The site on this target, a (2Fe-2S) ferredoxin domain-containing protein from a Bacillota bacterium, poses a mixed chemical problem. An exposed strand offers backbone hydrogen bonds, while the neighbouring helix sets greasy side chains among charged ones, chiefly arginines. A binder has to cover the first kind without stranding the second. All structures and binding effects here are predictions from computer models, not measurements.

Target sequence: MSMKSIGELERIRREAAADIGLRVARSRATFVVHMGTDGLAAGARDVMVAILDELKRQGLTDCLVTQTDVTGLHARPPVVDLLIPGQASLTYTGVTPEDARRIVVRHLVGARAAAGQ

Starting nanobody, numbered sequentially rather than by an antibody scheme: QVKLEESGGGSVQTGGSLRLTCAASGRSISTYAVGWFRQAPGKEREFVSGISRDGGITGYADSVKGRFTISRDNAKNTVDLQMNSLKPEDTAIYYCAAKDDRDLPIPDPDADYWGQGTQVTVSS

Folding the sequences together gives this model.
């Protein structure tokens, strides 16, 4: 294996981290749906679809929806992380598709009224 | 009117566990979403964990996820917060709060009812 220099590896790592951080920081909110084996078995795909559909229905085009393969939380799936720049991250557990729509509405449709955060 | 009383606070060493209980009287807690909040000296009150009216959905602040577990027992009229792997940063007064909120378990600090608080102290 040809080894890159330490400086090259650090630059590559720094550039990748900056790109991810810029995308998240530019988003009004980021939803991370846990798509591990237990999440998928509990309906995590339907939850992701509900988030995307509700964002579309609300006309919210500045949000990011991603997934992770991580499993093993001591929590009932499906699990959704919510990242809003400037706020502490939240983790919802036991999320149904209807709950996912409510999460979108609660945090993003009424967010200005609660912005005293 | 519902009255909320917290119990289970105390002093533990880093890595220890405590179980907080929010007991309701006067009215059934089953009609409320319930949250735990905490306030350390010199800091604003912050959300810790919440649970929906039927217990179907829970929420956690990132700083406590994986360590704290919220549960409710409507027959006992209680909501518990199991706190494991405690850190000095968890030192605070913990408050139970209730709101008639059918949507989500994450209220901001405008809840309808508040307990008096219970002190949790985690030493090194």
């Amino acid at each position: 294996m040809s080894m890159k220099s330490i400086g090259e590896l650090e630059r590559i790592r720094r550039e990748a981290a900056a790109d991810i951080g810029l995308r998240v920081a530019r988003s009004r909110a980021t939803f991370v749906v846990h798509m591990g084996t237990d999440g998928l078995a509990a309906g995590a795909r339907d939850v992701m679809v509900a988030i995307l559909d509700e964002l579309k229905r609300q006309g919210l085009t500045d949000c990011l929806v991603t997934q992770t393969d991580v499993t093993g939380l001591h929590a009932r799936p499906p699990v959704v992380d919510l990242l809003i720049p400037g706020q502490a991250s939240l983790t919802y557990t036991g999320v149904t598709p209807e709950d996912a729509r409510r999460i979108v509405v609660r945090h993003l449709v009424g967010a200005r009224a609660a912005a005293g955060q | 009117q519902v009255k909320l009383e917290e119990s289970g606070g105390g002093s533990v060493q880093t890595g220890g566990s405590l179980r907080l209980t929010c007991a309701a009287s006067g009215r059934s807690i089953s009609t409320y979403a319930v949250g735990w909040f905490r306030q350390a000296p010199g800091k604003e009150r912050e959300f810790v964990s919440g649970i929906s009216r039927d217990g179907g959905i829970t929420g956690y602040a990132d700083s406590v996820k994986g360590r704290f577990t919220i549960s409710r027992d409507n027959a006992k009229n209680t909501v518990d917060l199991q706190m494991n792997s405690l850190k000095p940063e968890d030192t605070a007064i913990y408050y139970c709060a209730a709101k008639d909120d059918r949507d989500l378990p994450i209220p901001d600090p405008d809840a309808d009812y508040w307990g008096q608080g219970t002190q949790v102290t985690v030493s090194s």

Each design makes replacements in the parent, the best binder so far.

## Design 1: position 57

Q: Ile57, in the binder's CDR2 loop, rests against target Tyr92 and Asp99. True or false: I57L is predicted to bind less tightly than the parent.

A: False; it is predicted to bind more tightly, and becomes the parent. Leu57 keeps both contacts and adds target Val95. Branching farther from the backbone probably lets it cover more of this greasy patch.

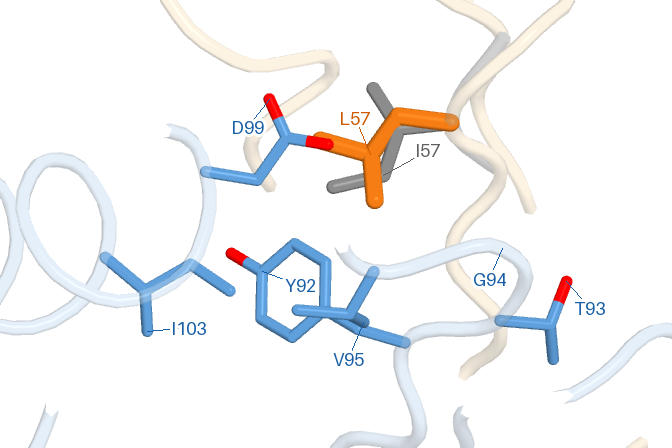
I57L near target Tyr92, Val95 and Asp99, with the old side chain gray, the new one orange and target residues blue. Here and below, any dashes link polar atoms that lie close in one sampled model; the description keeps to bonds found in a majority of the models.

## Design 2: positions 56 and 57

Q: In CDR2, Gly56 hydrogen-bonds through its backbone to target Arg76, and Leu57 covers target Tyr92, Val95 and Asp99. What is the predicted outcome of G56S with L57I?

A: A large reduction. Ser56 only grazes Arg76, and Ile57 gives up Val95. Both losses may contribute.

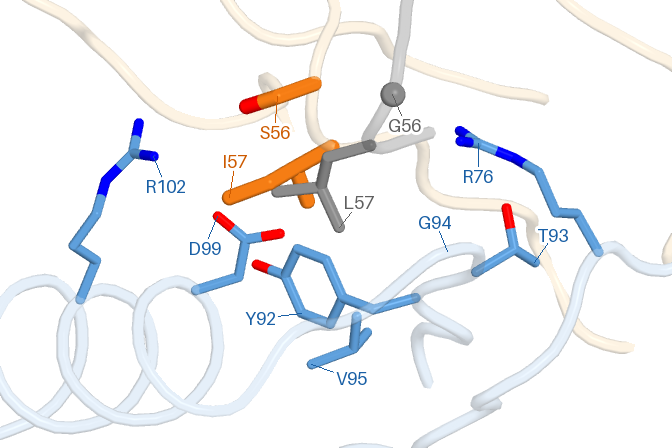
G56S and L57I near target Arg76, Tyr92, Val95 and Asp99.

## Design 3: positions 55 and 106

Q: The backbone of CDR2's Gly55 also bonds to target Arg76, while Ile106 in CDR3 touches target Arg106. Does G55F with I106V weaken predicted binding?

A: Yes, greatly. Neither new residue holds a lasting contact. Phenylalanine may not suit a turn shaped by glycine, and valine may be too short to reach.

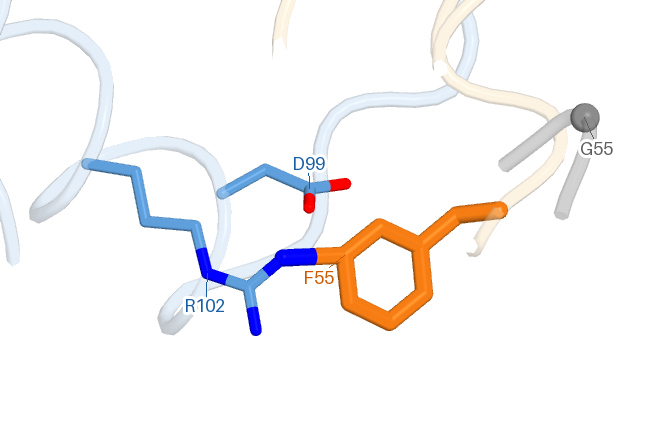
G55F near target Asp99 and Arg102, with the old binder laid onto the new pose.

## Design 4: positions 102 and 107

Q: In CDR3, the binder's Arg102 has no stable contact, and Pro107 lies against target Leu90 and His107. True or false: R102G with P107I is predicted to bind less tightly.

A: False; predicted binding improves, and both replacements carry forward. Ile107 lies against target Arg106 and Arg112. The binder's Pro105 gains a backbone hydrogen bond to Arg106, and its Asp108 a salt bridge to Arg112. Gly102 makes no steady contact, but shedding a positive charge near these arginines could help, as could a more flexible loop.

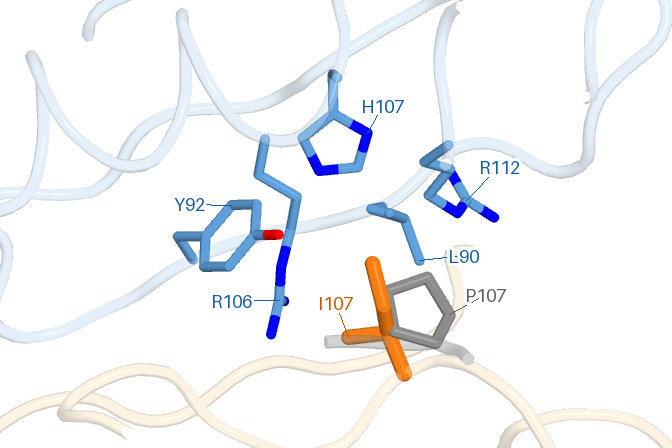
P107I near target Leu90, Arg106, His107 and Arg112.

## Design 5: positions 104 and 107

Q: CDR3's Leu104 touches target Arg102 and Arg106, and Ile107 touches target Arg106 and Arg112. What outcome is expected from L104F with I107F?

A: A large reduction. The rings reach additional target residues, including Tyr92 and Leu90, but binder Asp103 loses its salt bridge to target Arg102, and Pro105 its backbone bond. The bulk probably displaces the loop.

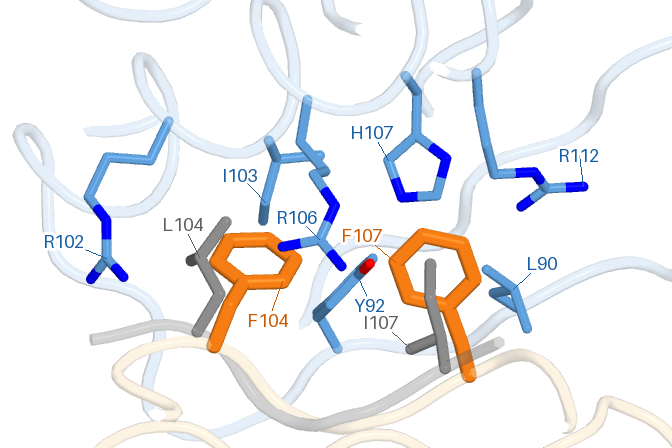
L104F and I107F near target Leu90, Tyr92, Arg102 and Arg106.

## Design 6: CDR1 and CDR3

Q: Ser28 and Ile29 in CDR1 and Asp100 in CDR3 lack steady contacts; Ile107 lies along target Arg106 and Arg112. Do S28T, I29L, D100R and I107S together weaken predicted binding?

A: Yes. Ser107 hydrogen-bonds to Arg106 but leaves Arg112, and the binder's Asp108 salt bridge disappears. Binder Leu104 and Pro105 gain contacts, apparently too little to compensate. The other three replacements stay off the target, though Arg100 adds a possibly unwelcome positive charge.

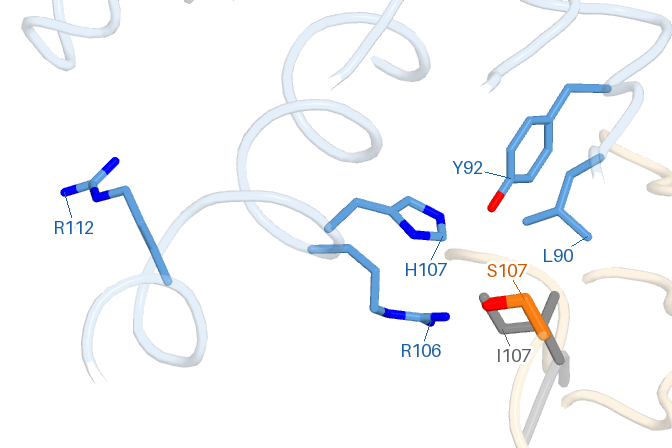
I107S near target Arg106 and Arg112.

## Design 7: positions 104 and 107

Q: The parent's Leu104 and Ile107 span target Arg102, Arg106 and Arg112. True or false: L104Y with I107V is predicted to bind less tightly.

A: True, far less. Tyr104 hydrogen-bonds to target Tyr92, while Val107 trades the arginines for target Leu90 and Tyr92. As in design 5, binder Asp103 and Pro105 lose their polar links, suggesting that a ring at 104 unsettles the loop.

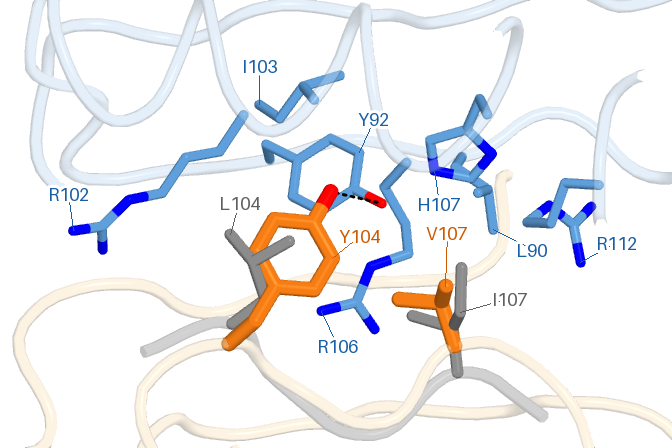
L104Y and I107V near target Leu90, Tyr92, Arg102 and Arg106.

## Design 8: positions 57 and 104

Q: Leu57 covers target Tyr92, Val95 and Asp99, and Leu104 meets target Arg102 and Arg106. What is the predicted outcome of L57V with L104N?

A: A large reduction. Val57 retains only Tyr92, and Asn104 merely brushes Arg106. The binder shifts, losing both glycine bonds to target Arg76. The two leucines probably help seat it.

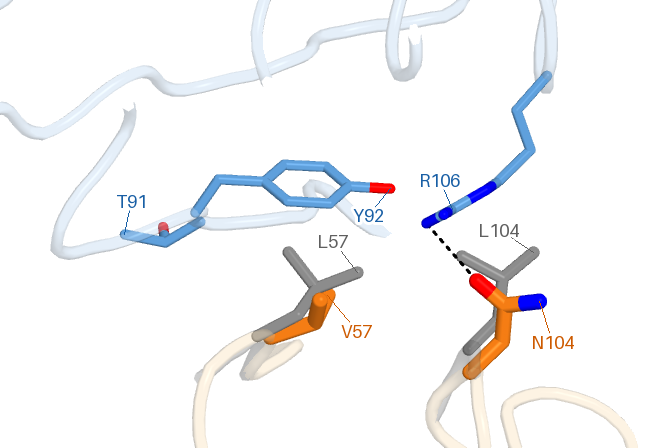
L57V and L104N near target Thr91, Tyr92 and Arg106, with the old binder laid onto the new pose.

## Design 9: CDR2 and CDR3

Q: Gly56 bonds to target Arg76, Leu57 covers the target's Tyr92 patch, CDR3's Lys99 has no steady partner, and Ile107 meets target Arg106 and Arg112. Do G56D, L57T, K99G and I107F weaken predicted binding?

A: Yes, greatly. Asp56 keeps its backbone bond, but binder Gly55 loses its own. Thr57 swaps greasy contact for a hydrogen bond to target Asp99, and Phe107 leaves Arg112 for target Leu90 and His107. Lost packing at 57 is one plausible cause among several.

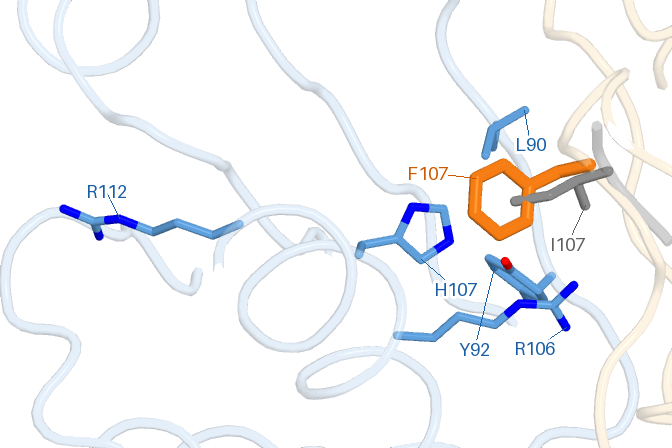
I107F near target Leu90, Arg106, His107 and Arg112.

## Design 10: positions 57 and 104

Q: Leu57 sits beside target Tyr92, Val95 and Asp99, and Leu104 beside target Arg102 and Arg106. True or false: L57N with L104E is predicted to bind less tightly.

A: True, far less. The modelled placement is too uncertain to read contacts from. Glutamate might seem a natural partner for arginines, but these positions probably need nonpolar surface.

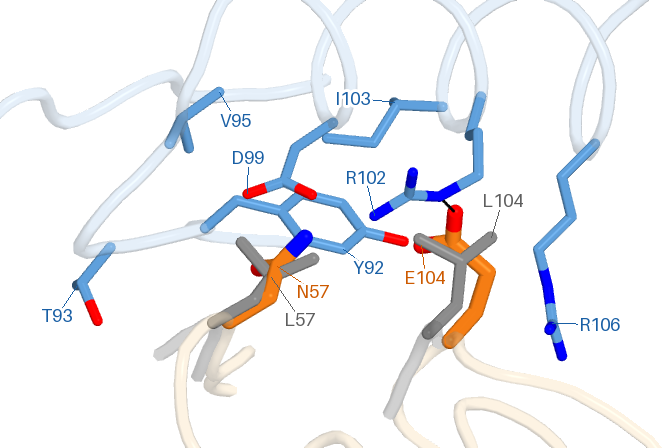
L57N and L104E near target Tyr92, Val95, Arg102 and Arg106.

## Design 11: positions 58 and 108

Q: CDR2's Thr58 bonds to target Thr93 through both backbone and side chain, and CDR3's Asp108 pairs with target Arg112. What outcome is expected from T58I with D108T?

A: A reduction. Ile58 keeps only the backbone bond. Thr108 cannot form the salt bridge, and binder Ile107 also leaves Arg112. Losing that arginine is a likely cost, though the replacements are not separated.

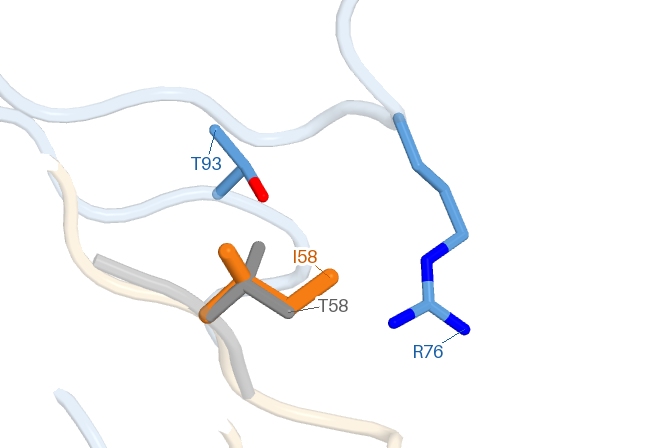
T58I near target Arg76 and Thr93.

## Design 12: position 56

Q: Gly56 offers its backbone to target Arg76. Does G56S alone weaken predicted binding?

A: Yes. The bond survives and binder Pro105 gains contact with target Tyr92, so the contacts do not explain the drop. The turn may prefer backbone angles that glycine adopts most easily.

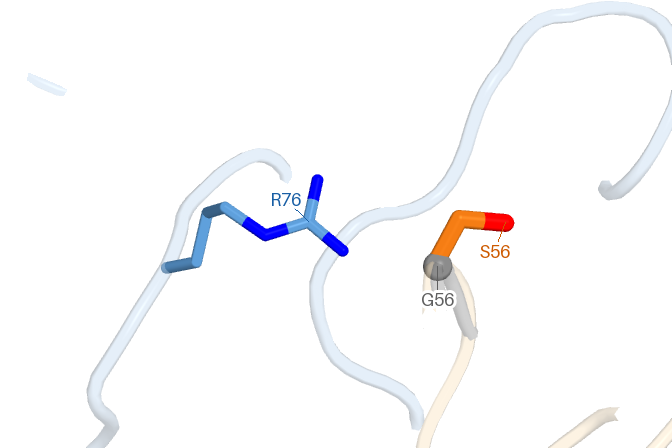
G56S near target Arg76.

## Design 13: CDR2 and position 105

Q: Gly55 bonds to target Arg76, Thr58 to target Thr93 and Pro105 to target Arg106, while Gly59 skims target Thr91 and Tyr92. True or false: G55V, T58S, G59P and P105G together are predicted to bind less tightly.

A: True, far less. Ser58 still pairs with Thr93 and Pro59 meets Tyr92, but Val55 and Gly105 lose their hydrogen bonds, and binder Ile107 leaves target Arg112. Changing glycines and prolines probably reshapes both loops.

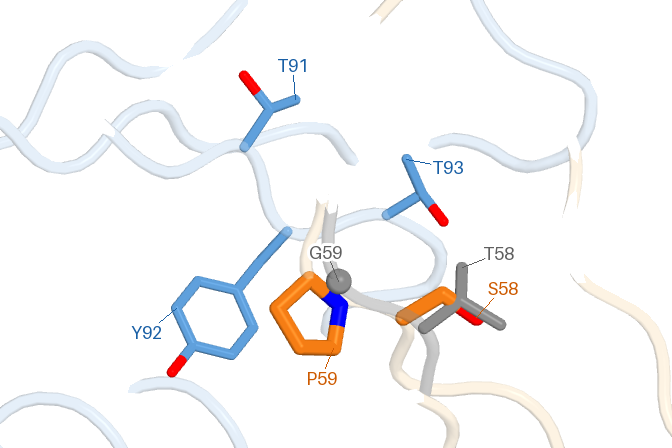
T58S and G59P near target Thr91, Tyr92 and Thr93.

## Design 14: position 31

Q: Thr31, in CDR1, has no lasting target contact. What is the predicted outcome of T31L?

A: No meaningful shift, so the parent stays. Leu31 is also away from the target, which probably explains why.

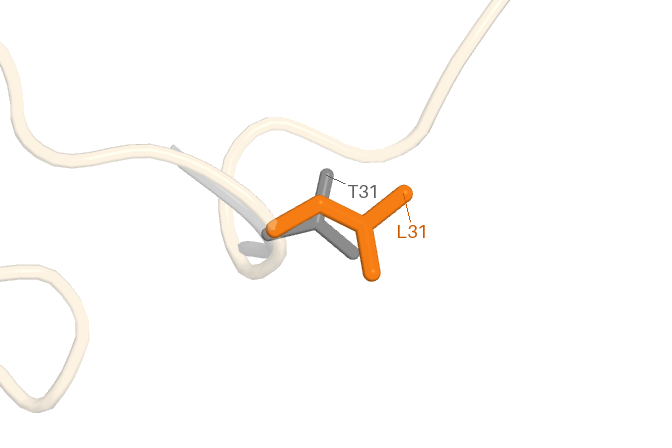
T31L, with no target residue close enough to draw.

## Design 15: all three loops

Q: Ala33 in CDR1, Asp54 in CDR2 and Asp100 in CDR3 have no steady contacts; Thr58 bonds twice to target Thr93. Do A33T, D54S, T58A and D100S weaken predicted binding?

A: No, they strengthen it, and all four carry forward. Ala58 keeps the backbone pairing, so the hydroxyl appears dispensable here. Binder Leu104 gains target Ile103, while Gly55 loses its bond to target Arg76. The other three replacements stay out of contact, and no single one can be credited.

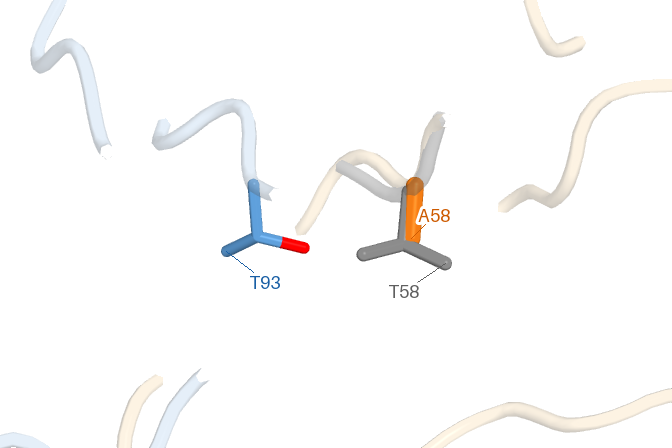
T58A near target Thr93.

## Design 16: positions 103 and 104

Q: The binder's Asp103 forms a salt bridge with target Arg102, and Leu104 touches target Arg102, Ile103 and Arg106. True or false: D103Y with L104Y is predicted to bind less tightly.

A: True, far less. Tyr103 hydrogen-bonds to target Asp99 and Tyr104 to the Arg102 backbone, but the salt bridge goes. So do binder Pro105's bond and Ile107's contacts with both arginines. The rings probably pry CDR3 from the helix.

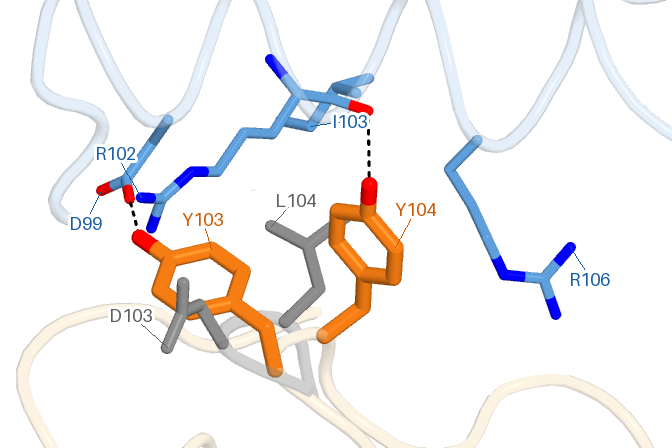
D103Y and L104Y near target Asp99, Arg102, Ile103 and Arg106.

## What the target wants

Design 15 is the best overall, with a confidently modelled interface and far better predicted binding than the start. It carries A33T, D54S, I57L, T58A, D100S, R102G and P107I.

Final sequence: QVKLEESGGGSVQTGGSLRLTCAASGRSISTYTVGWFRQAPGKEREFVSGISRSGGLAGYADSVKGRFTISRDNAKNTVDLQMNSLKPEDTAIYYCAAKSDGDLPIIDPDADYWGQGTQVTVSS

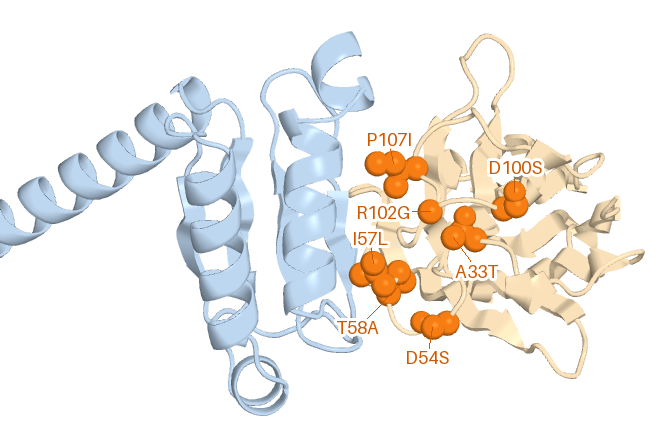
The final complex, with the target pale blue, the binder pale orange and side chains that differ from the start as orange spheres.

The predictions favor backbone pairing along the target strand: binder Ala58, Tyr60 and Asp62 meet Thr93, Thr91 and Ser89, respectively. Beside them, framework Phe47 covers target Leu90, and Lys65 pairs with target Asp81. Leucine is favored at 57, against the target's Tyr92 and Val95.

Along the helix, they favor medium-sized aliphatic side chains, Leu104 and Ile107, against the target's Ile103 and arginines. Binder Asp103 and Asp108 supply negative charges for target Arg102 and Arg112, and the Pro105 backbone holds target Arg106.

They favor keeping glycine at 56, and probably at 55. Designs with rings at 104 or 107, or with smaller or polar residues at 57, 104 or 107, all fare worse, although always alongside other replacements. Extra contacts seem a poor trade when they cost CDR3 its hold on the arginines.